# Nanobody edits at a histidine-centred site on a SAM domain-containing protein

A helical histidine, flanked by aliphatic and charged side chains, marked the site studied on the target, a SAM domain-containing protein from Rhabditida. All structures and binding effects were computed rather than measured, and may be mistaken.

Target sequence: MTTNVQEVYHVVSHRPIYFWSANDVDIWLRRKRPRFALKYAHFFLRHNVSGRVLVDLSDDDLREIGVENADERQDLLLEIKKEKLYSDLDEFSKLRTQSTGN

Starting nanobody: QVQLQESGGGLVQAGGSLRLTCALSERLPLIRDLGWFRQPPGKEREFVASLSLRDGRTHYTDSVKGRFTISRDNAENTLYLQMNSLKTEDTAVYYCAATNLPGSRDPDDYLYWGQGTQVTVSS

In silico complex, binder last:
């Protein structure tokens, strides 16, 4: 029996990261870093970390909300930067398509 | 649980001044902006002013510009709203609030709220 996990992840991936809700961030964490999410995802939900908050997080922010392991903080910050880059490139591709006309 | 506590409300004649104070009970992780909202009688809660914790920039709704000043103690536990040249239309319950979304004027984006303090401006 197929679940809708792929469909839910696909919906999150089609939106710019800046528009992700706190629930979208939670889904993303559990998909991209399941072991991290088992330990820490509840802190992200508790602090209402949406995509707009996520892209602006610092190392100190992560430590302050409860991510005490420095290697895990740096790994997540890198994953956030990669996701932001993919989101920005995807938006740029949409603008090029609109600019070249219909 | 984070608590915000307003004080300084009351009855004041038009043209008068009041200073509202908001005490924060503890440090607020991830908070980017502090703000004041008000709820006039029979109306929805509306944005009054905000202050960025990151760079100190302030924003005001048009009806209070030049009359109200938002500020904070650099020790970070107290937010102020100085209200000068008060008008009867400033009558409302005033709330202090905090958000993790910089620049937001939407009350739904604010995560922490005080209980409110009544400001009544008589003519």

In the starting model, CDR1 residues Pro29 and Leu30 lay against target His47, while nanobody Arg27, Arg32 and Arg54 paired with target carboxylates. CDR3 contributed Asn100, Leu101 and Leu111. Each design was made from, and compared with, the best sequence up to that point, termed the parent sequence. Residues belong to the nanobody unless assigned to the target.

## Design 1: Leu111 to Tyr and Tyr112 to Leu

Leu111 to Tyr and Tyr112 to Leu, applied to CDR3, yielded a binder predicted to be tighter. Leu111 had met only target Asn48, whereas the larger Tyr111 ring also reached target His47. Position 112 gave up a marginal contact with that histidine, and Arg32 and Arg54 lost their salt bridges to target Asp56. The new ring contact may have outweighed these losses, although neither edit was tested alone. Both were carried forward.

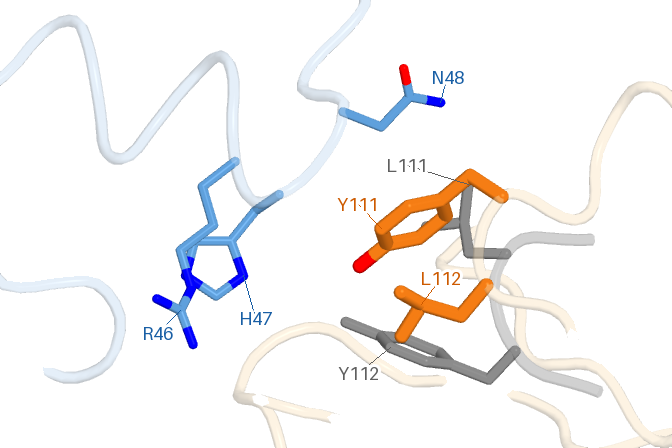
Leu111 to Tyr and Tyr112 to Leu beside target Arg46, His47 and Asn48, with old side chains gray, new ones orange and target residues blue. Only one of the repeated predictions is pictured each time, with dashes for its possible hydrogen bonds; the description keeps to bonds found in a majority of the models.

## Design 2: Tyr111 to Val

With Tyr111 to Val, the nanobody was predicted to grip the target far worse. Valine still touched target Asn48 but appeared too short to reach target His47. A restored salt bridge between Arg32 and target Asp56 did not compensate, and Tyr111 stayed.

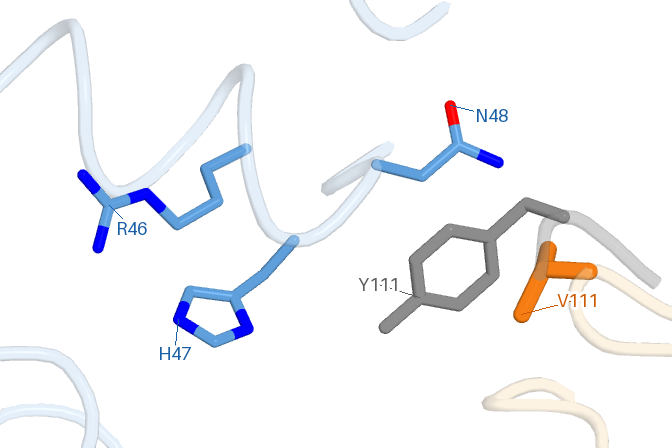
Tyr111 to Val near target Arg46, His47 and Asn48.

## Design 3: Asn100 to Trp and Leu101 to Trp

In predicted binding, the variant combining Asn100 to Trp and Leu101 to Trp was severely impaired. Asn100 had hydrogen-bonded to the backbone of target His47 and Asn48, and Leu101 had rested against target Arg52 and Val53. The variant could not be placed reliably, perhaps because adjacent indoles were too bulky for so close an approach. It was discarded.

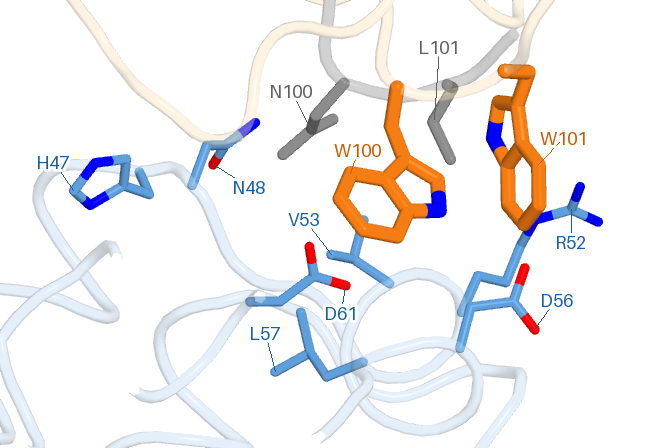
Asn100 to Trp and Leu101 to Trp, with target residues including His47, Asn48, Arg52 and Val53.

## Design 4: Leu28 to Met

Leu28 to Met, applied to CDR1, gave tighter computed binding. Neither side chain made a persistent contact with the target, so the contacts did not explain the gain. Met28 entered the parent sequence.

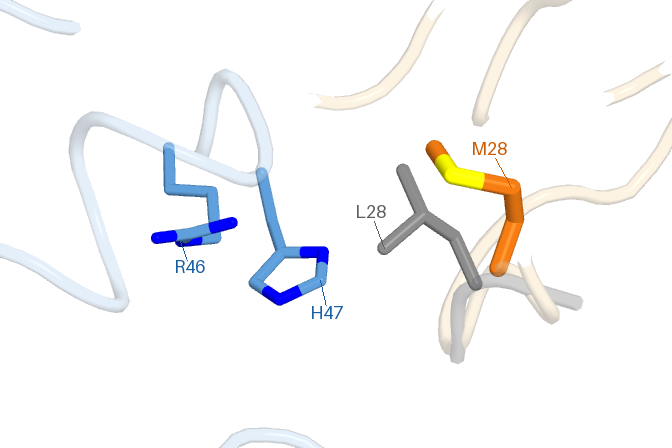
Leu28 to Met, shown with target Arg46 and His47.

## Design 5: Arg27 to Glu and Tyr111 to Ser

With Arg27 to Glu and Tyr111 to Ser, the modelled grip was much weaker. The charge reversal removed a salt bridge to target Glu64, and the small serine lost the ring's contacts with target His47 and Asn48. Leu101 also left target Val53, although Arg32 and Arg54 paired again with target Asp56. Either edit could have caused the decline, and neither was kept.

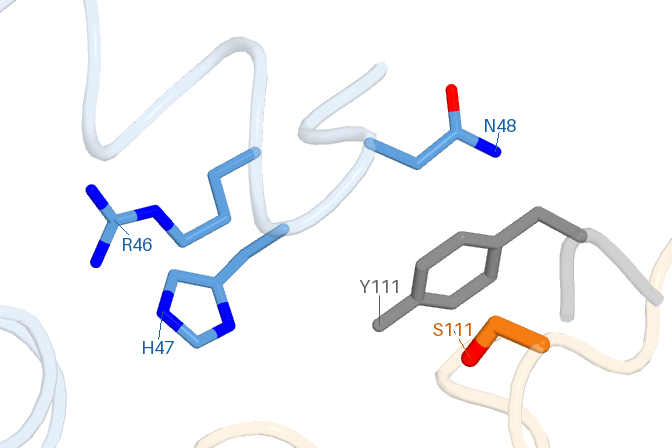
Tyr111 to Ser, shown with target Arg46, His47 and Asn48.

## Design 6: Glu26 to Gln and Leu101 to Gln

The variant carrying Glu26 to Gln and Leu101 to Gln was greatly impaired in computed binding. Neutralizing CDR1 position 26 removed a salt bridge to target Arg46. Gln101 only grazed target Ser50 and Val53, suggesting that a polar amide was a poor substitute for leucine against target Arg52 and Val53. The effects could not be separated, and both edits were dropped.

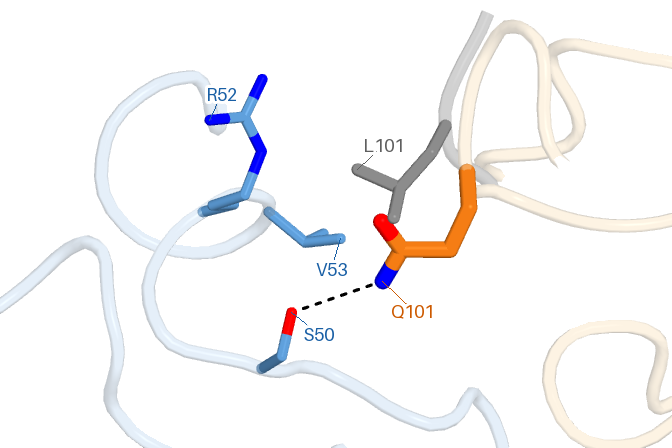
Leu101 to Gln near target Ser50, Arg52 and Val53.

## Design 7: Leu101 to Val

Leu101 to Val, applied alone, yielded a binder predicted to be looser. Valine kept the contact with target Arg52 but lost target Val53. Hydrophobic character therefore seemed insufficient without the reach of leucine, which was retained.

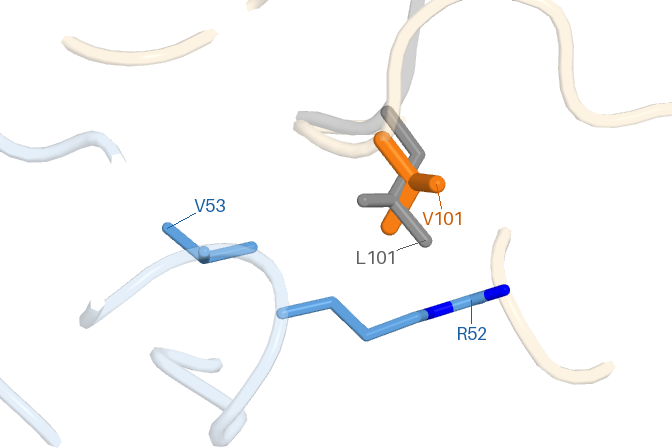
Leu101 to Val beside target Arg52 and Val53.

## Design 8: Leu30 to Ile and Leu101 to Ala

With Leu30 to Ile and Leu101 to Ala, the nanobody was expected to hold the target far less well. Leu30 had nestled among target His47, Leu57, Asp61 and Ile65, but no dependable arrangement emerged for the variant. Branching nearer the backbone may have spoiled that fit, or alanine may have left target Arg52 and Val53 uncovered. The parent sequence stood.

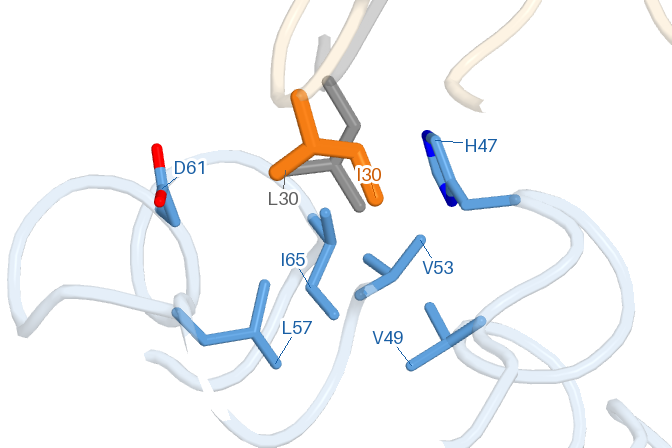
Leu30 to Ile, with target His47, Val49, Val53, Leu57, Asp61 and Ile65.

## Design 9: Leu30 to Val and Arg32 to Gly

Predicted binding of the variant with Leu30 to Val and Arg32 to Gly was strongly impaired. Val30 lost the partly hydrophobic surroundings of leucine and touched target Glu64 instead, while Gly32 could not preserve the salt bridge to target Asp61. Ile31 and CDR2 residue Arg54 engaged that aspartate, suggesting a shifted, less favorable interface. Neither edit was adopted.

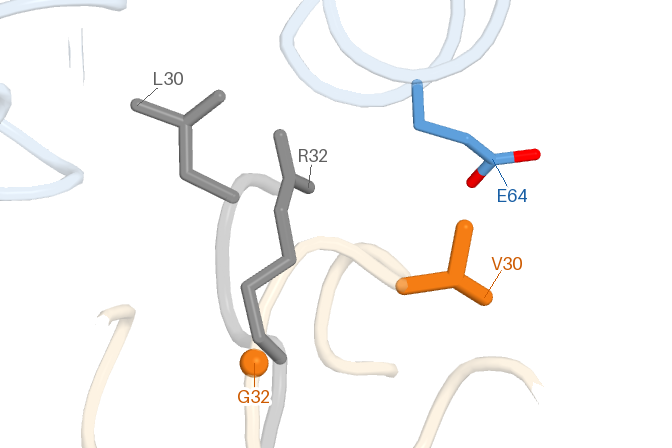
Leu30 to Val and Arg32 to Gly with target Glu64, the old binder laid onto the new pose.

## Design 10: Asn100 to Leu and Tyr111 to Ala

Asn100 to Leu and Tyr111 to Ala, applied together, yielded much looser predicted binding. The geometry of the complex was uncertain, so new contacts could not be assigned. The edits removed an amide and a ring that had both engaged target His47 and Asn48, plausibly depriving CDR3 of its footing. The design was set aside.

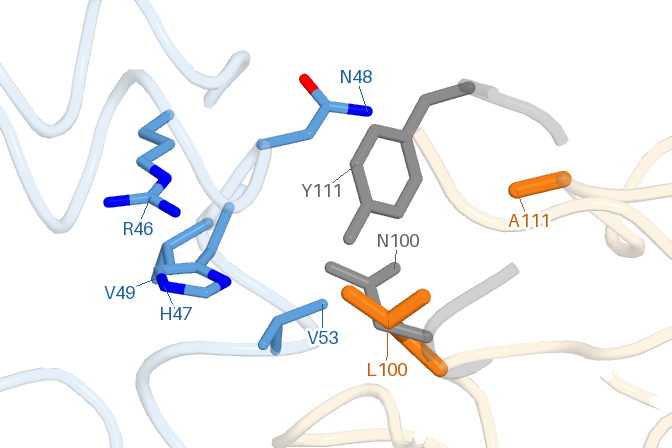
Asn100 to Leu and Tyr111 to Ala, with target Arg46, His47, Asn48, Val49 and Val53.

## Design 11: Leu30 to Ile and Asn100 to Asp

With Leu30 to Ile and Asn100 to Asp, the computed grip was far poorer. Although both edits preserved side-chain size, the variant had no well-defined placement. Aspartate lacks the amide hydrogen-bond donor and would bring charge close to the target backbone, while isoleucine might fit poorly between target Leu57 and Ile65. Neither explanation was tested separately, and both edits were rejected.

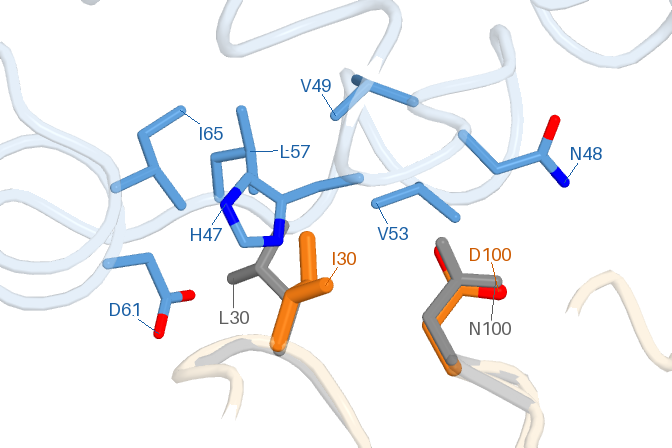
Leu30 to Ile and Asn100 to Asp laid onto the earlier design's pose, with target residues including His47, Asn48, Leu57 and Ile65.

## Design 12: Pro29 to Thr

In modelled binding, the Pro29 to Thr variant was severely impaired. Threonine kept proline's contacts with target His47 and Glu64, reached target Ile65 and hydrogen-bonded to the glutamate, which lost its salt bridge to Arg27. That loss, or the loss of proline's restraint on the loop, may have outweighed the added contacts. Pro29 remained.

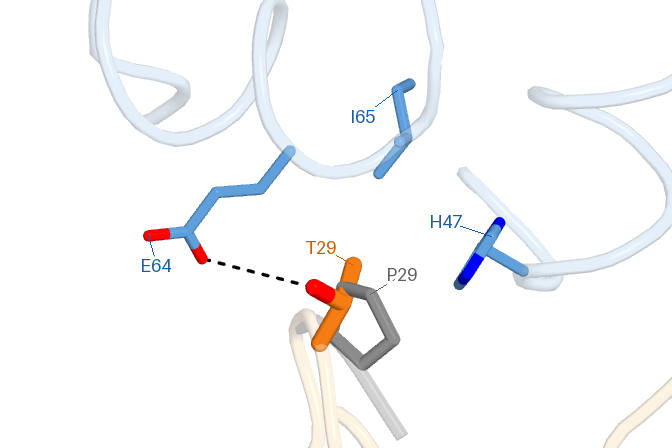
Pro29 to Thr beside target His47, Glu64 and Ile65.

## Design 13: Asn100 to Leu

Asn100 to Leu, applied by itself, yielded a binder expected to be far looser. Leucine lay against target Asn48 and Val53, but the backbone hydrogen bonds disappeared and Tyr111 lost contact with target His47. New interactions of Arg32 and Arg54 with target Asp56 did not rescue the design. The amide thus appeared to anchor CDR3 in a way that nonpolar contact could not, and Asn100 was kept.

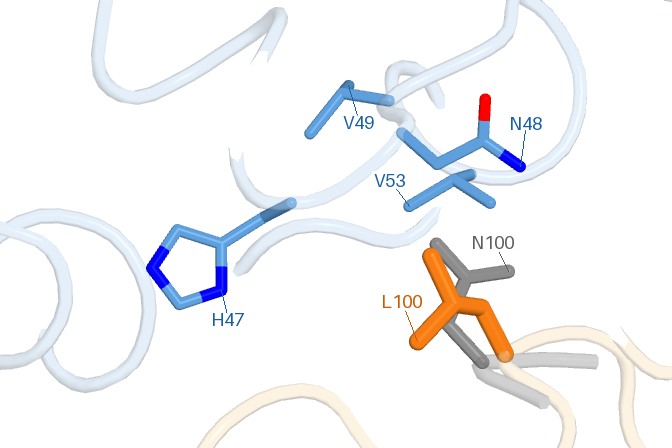
Asn100 to Leu near target His47, Asn48, Val49 and Val53.

## Design 14: Asp109 to Tyr and Tyr111 to Leu

With Asp109 to Tyr and Tyr111 to Leu, the nanobody was predicted to grip much less firmly. Tyr109 forfeited the salt bridge to target Arg52 and found no lasting replacement. Leu111 touched target Asn48 without reaching His47, and Leu101 parted from target Val53. Losses of charge pairing and ring contact may both have contributed, and the parent sequence was unchanged.

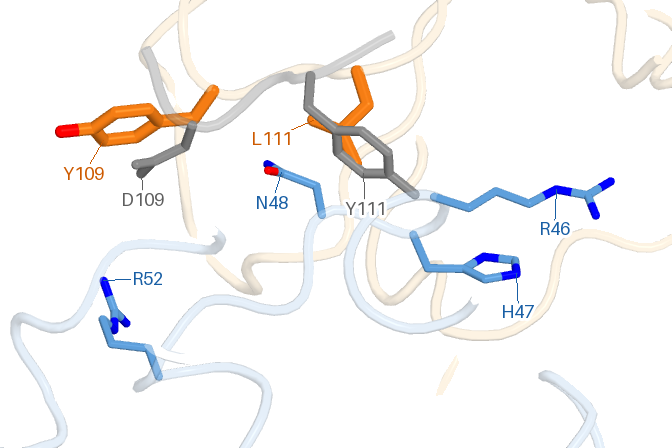
Asp109 to Tyr and Tyr111 to Leu, with target Arg46, His47, Asn48 and Arg52.

## Design 15: Pro29 to Trp and Leu101 to Ala

The variant bearing Pro29 to Trp and Leu101 to Ala was heavily impaired in predicted binding. Its position on the target could not be modelled with confidence. Tryptophan may have crowded the space beside target His47 and Glu64, while alanine was probably too short to span target Arg52 and Val53. Neither edit was carried forward.

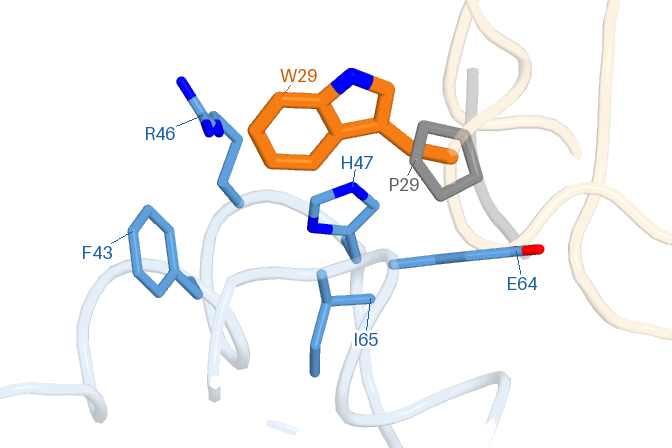
Pro29 to Trp, with target Phe43, Arg46, His47, Glu64 and Ile65.

## Design 16: Met28 to Leu and Tyr111 to Trp

Met28 to Leu and Tyr111 to Trp, applied to the parent sequence, yielded tighter predicted binding. Trp111 maintained the contacts with target His47 and Asn48, and the restored Leu28 now touched that histidine, although Arg27 lost its salt bridge to target Glu64. Both edits were kept. The result differed from the already surpassed design 1 only at position 111, which pointed to a benefit from tryptophan, perhaps through its broader ring surface.

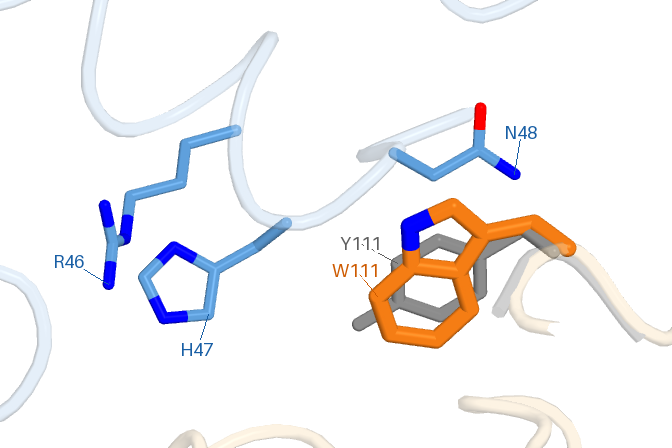
Tyr111 to Trp beside target Arg46, His47 and Asn48.

## Final sequence and site preferences

Design 16 was the best overall, with a confidently modelled interface and far better predicted binding than the starting nanobody. Its net edits were Leu111 to Trp and Tyr112 to Leu.

Final nanobody: QVQLQESGGGLVQAGGSLRLTCALSERLPLIRDLGWFRQPPGKEREFVASLSLRDGRTHYTDSVKGRFTISRDNAENTLYLQMNSLKTEDTAVYYCAATNLPGSRDPDDYWLWGQGTQVTVSS

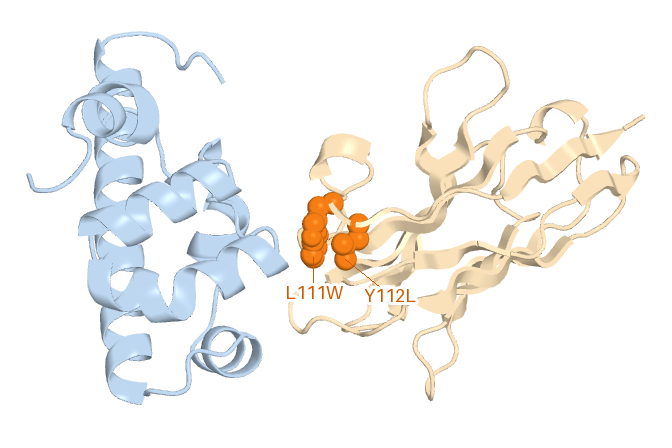
The final complex, with the target pale blue, the nanobody pale orange and side chains differing from the start as orange spheres.

The predictions favored a binder that surrounded target His47, with Pro29 and Leu30 from CDR1 and a large aromatic residue, preferably tryptophan, at CDR3 position 111. They also favored Asn100 for hydrogen bonding to the target backbone and Leu101 for spanning target Arg52 and Val53. Glu26, Arg32 and Asp109 complemented target Arg46, Asp61 and Arg52, respectively, although these positions, like Leu30, were altered only alongside other edits.

The predictions disfavored smaller, nonaromatic residues at position 111, shortening of Leu101, and every tested replacement of Pro29, Leu30 or Asn100. Additional salt bridges to target Asp56 never made up for lost contacts around the histidine.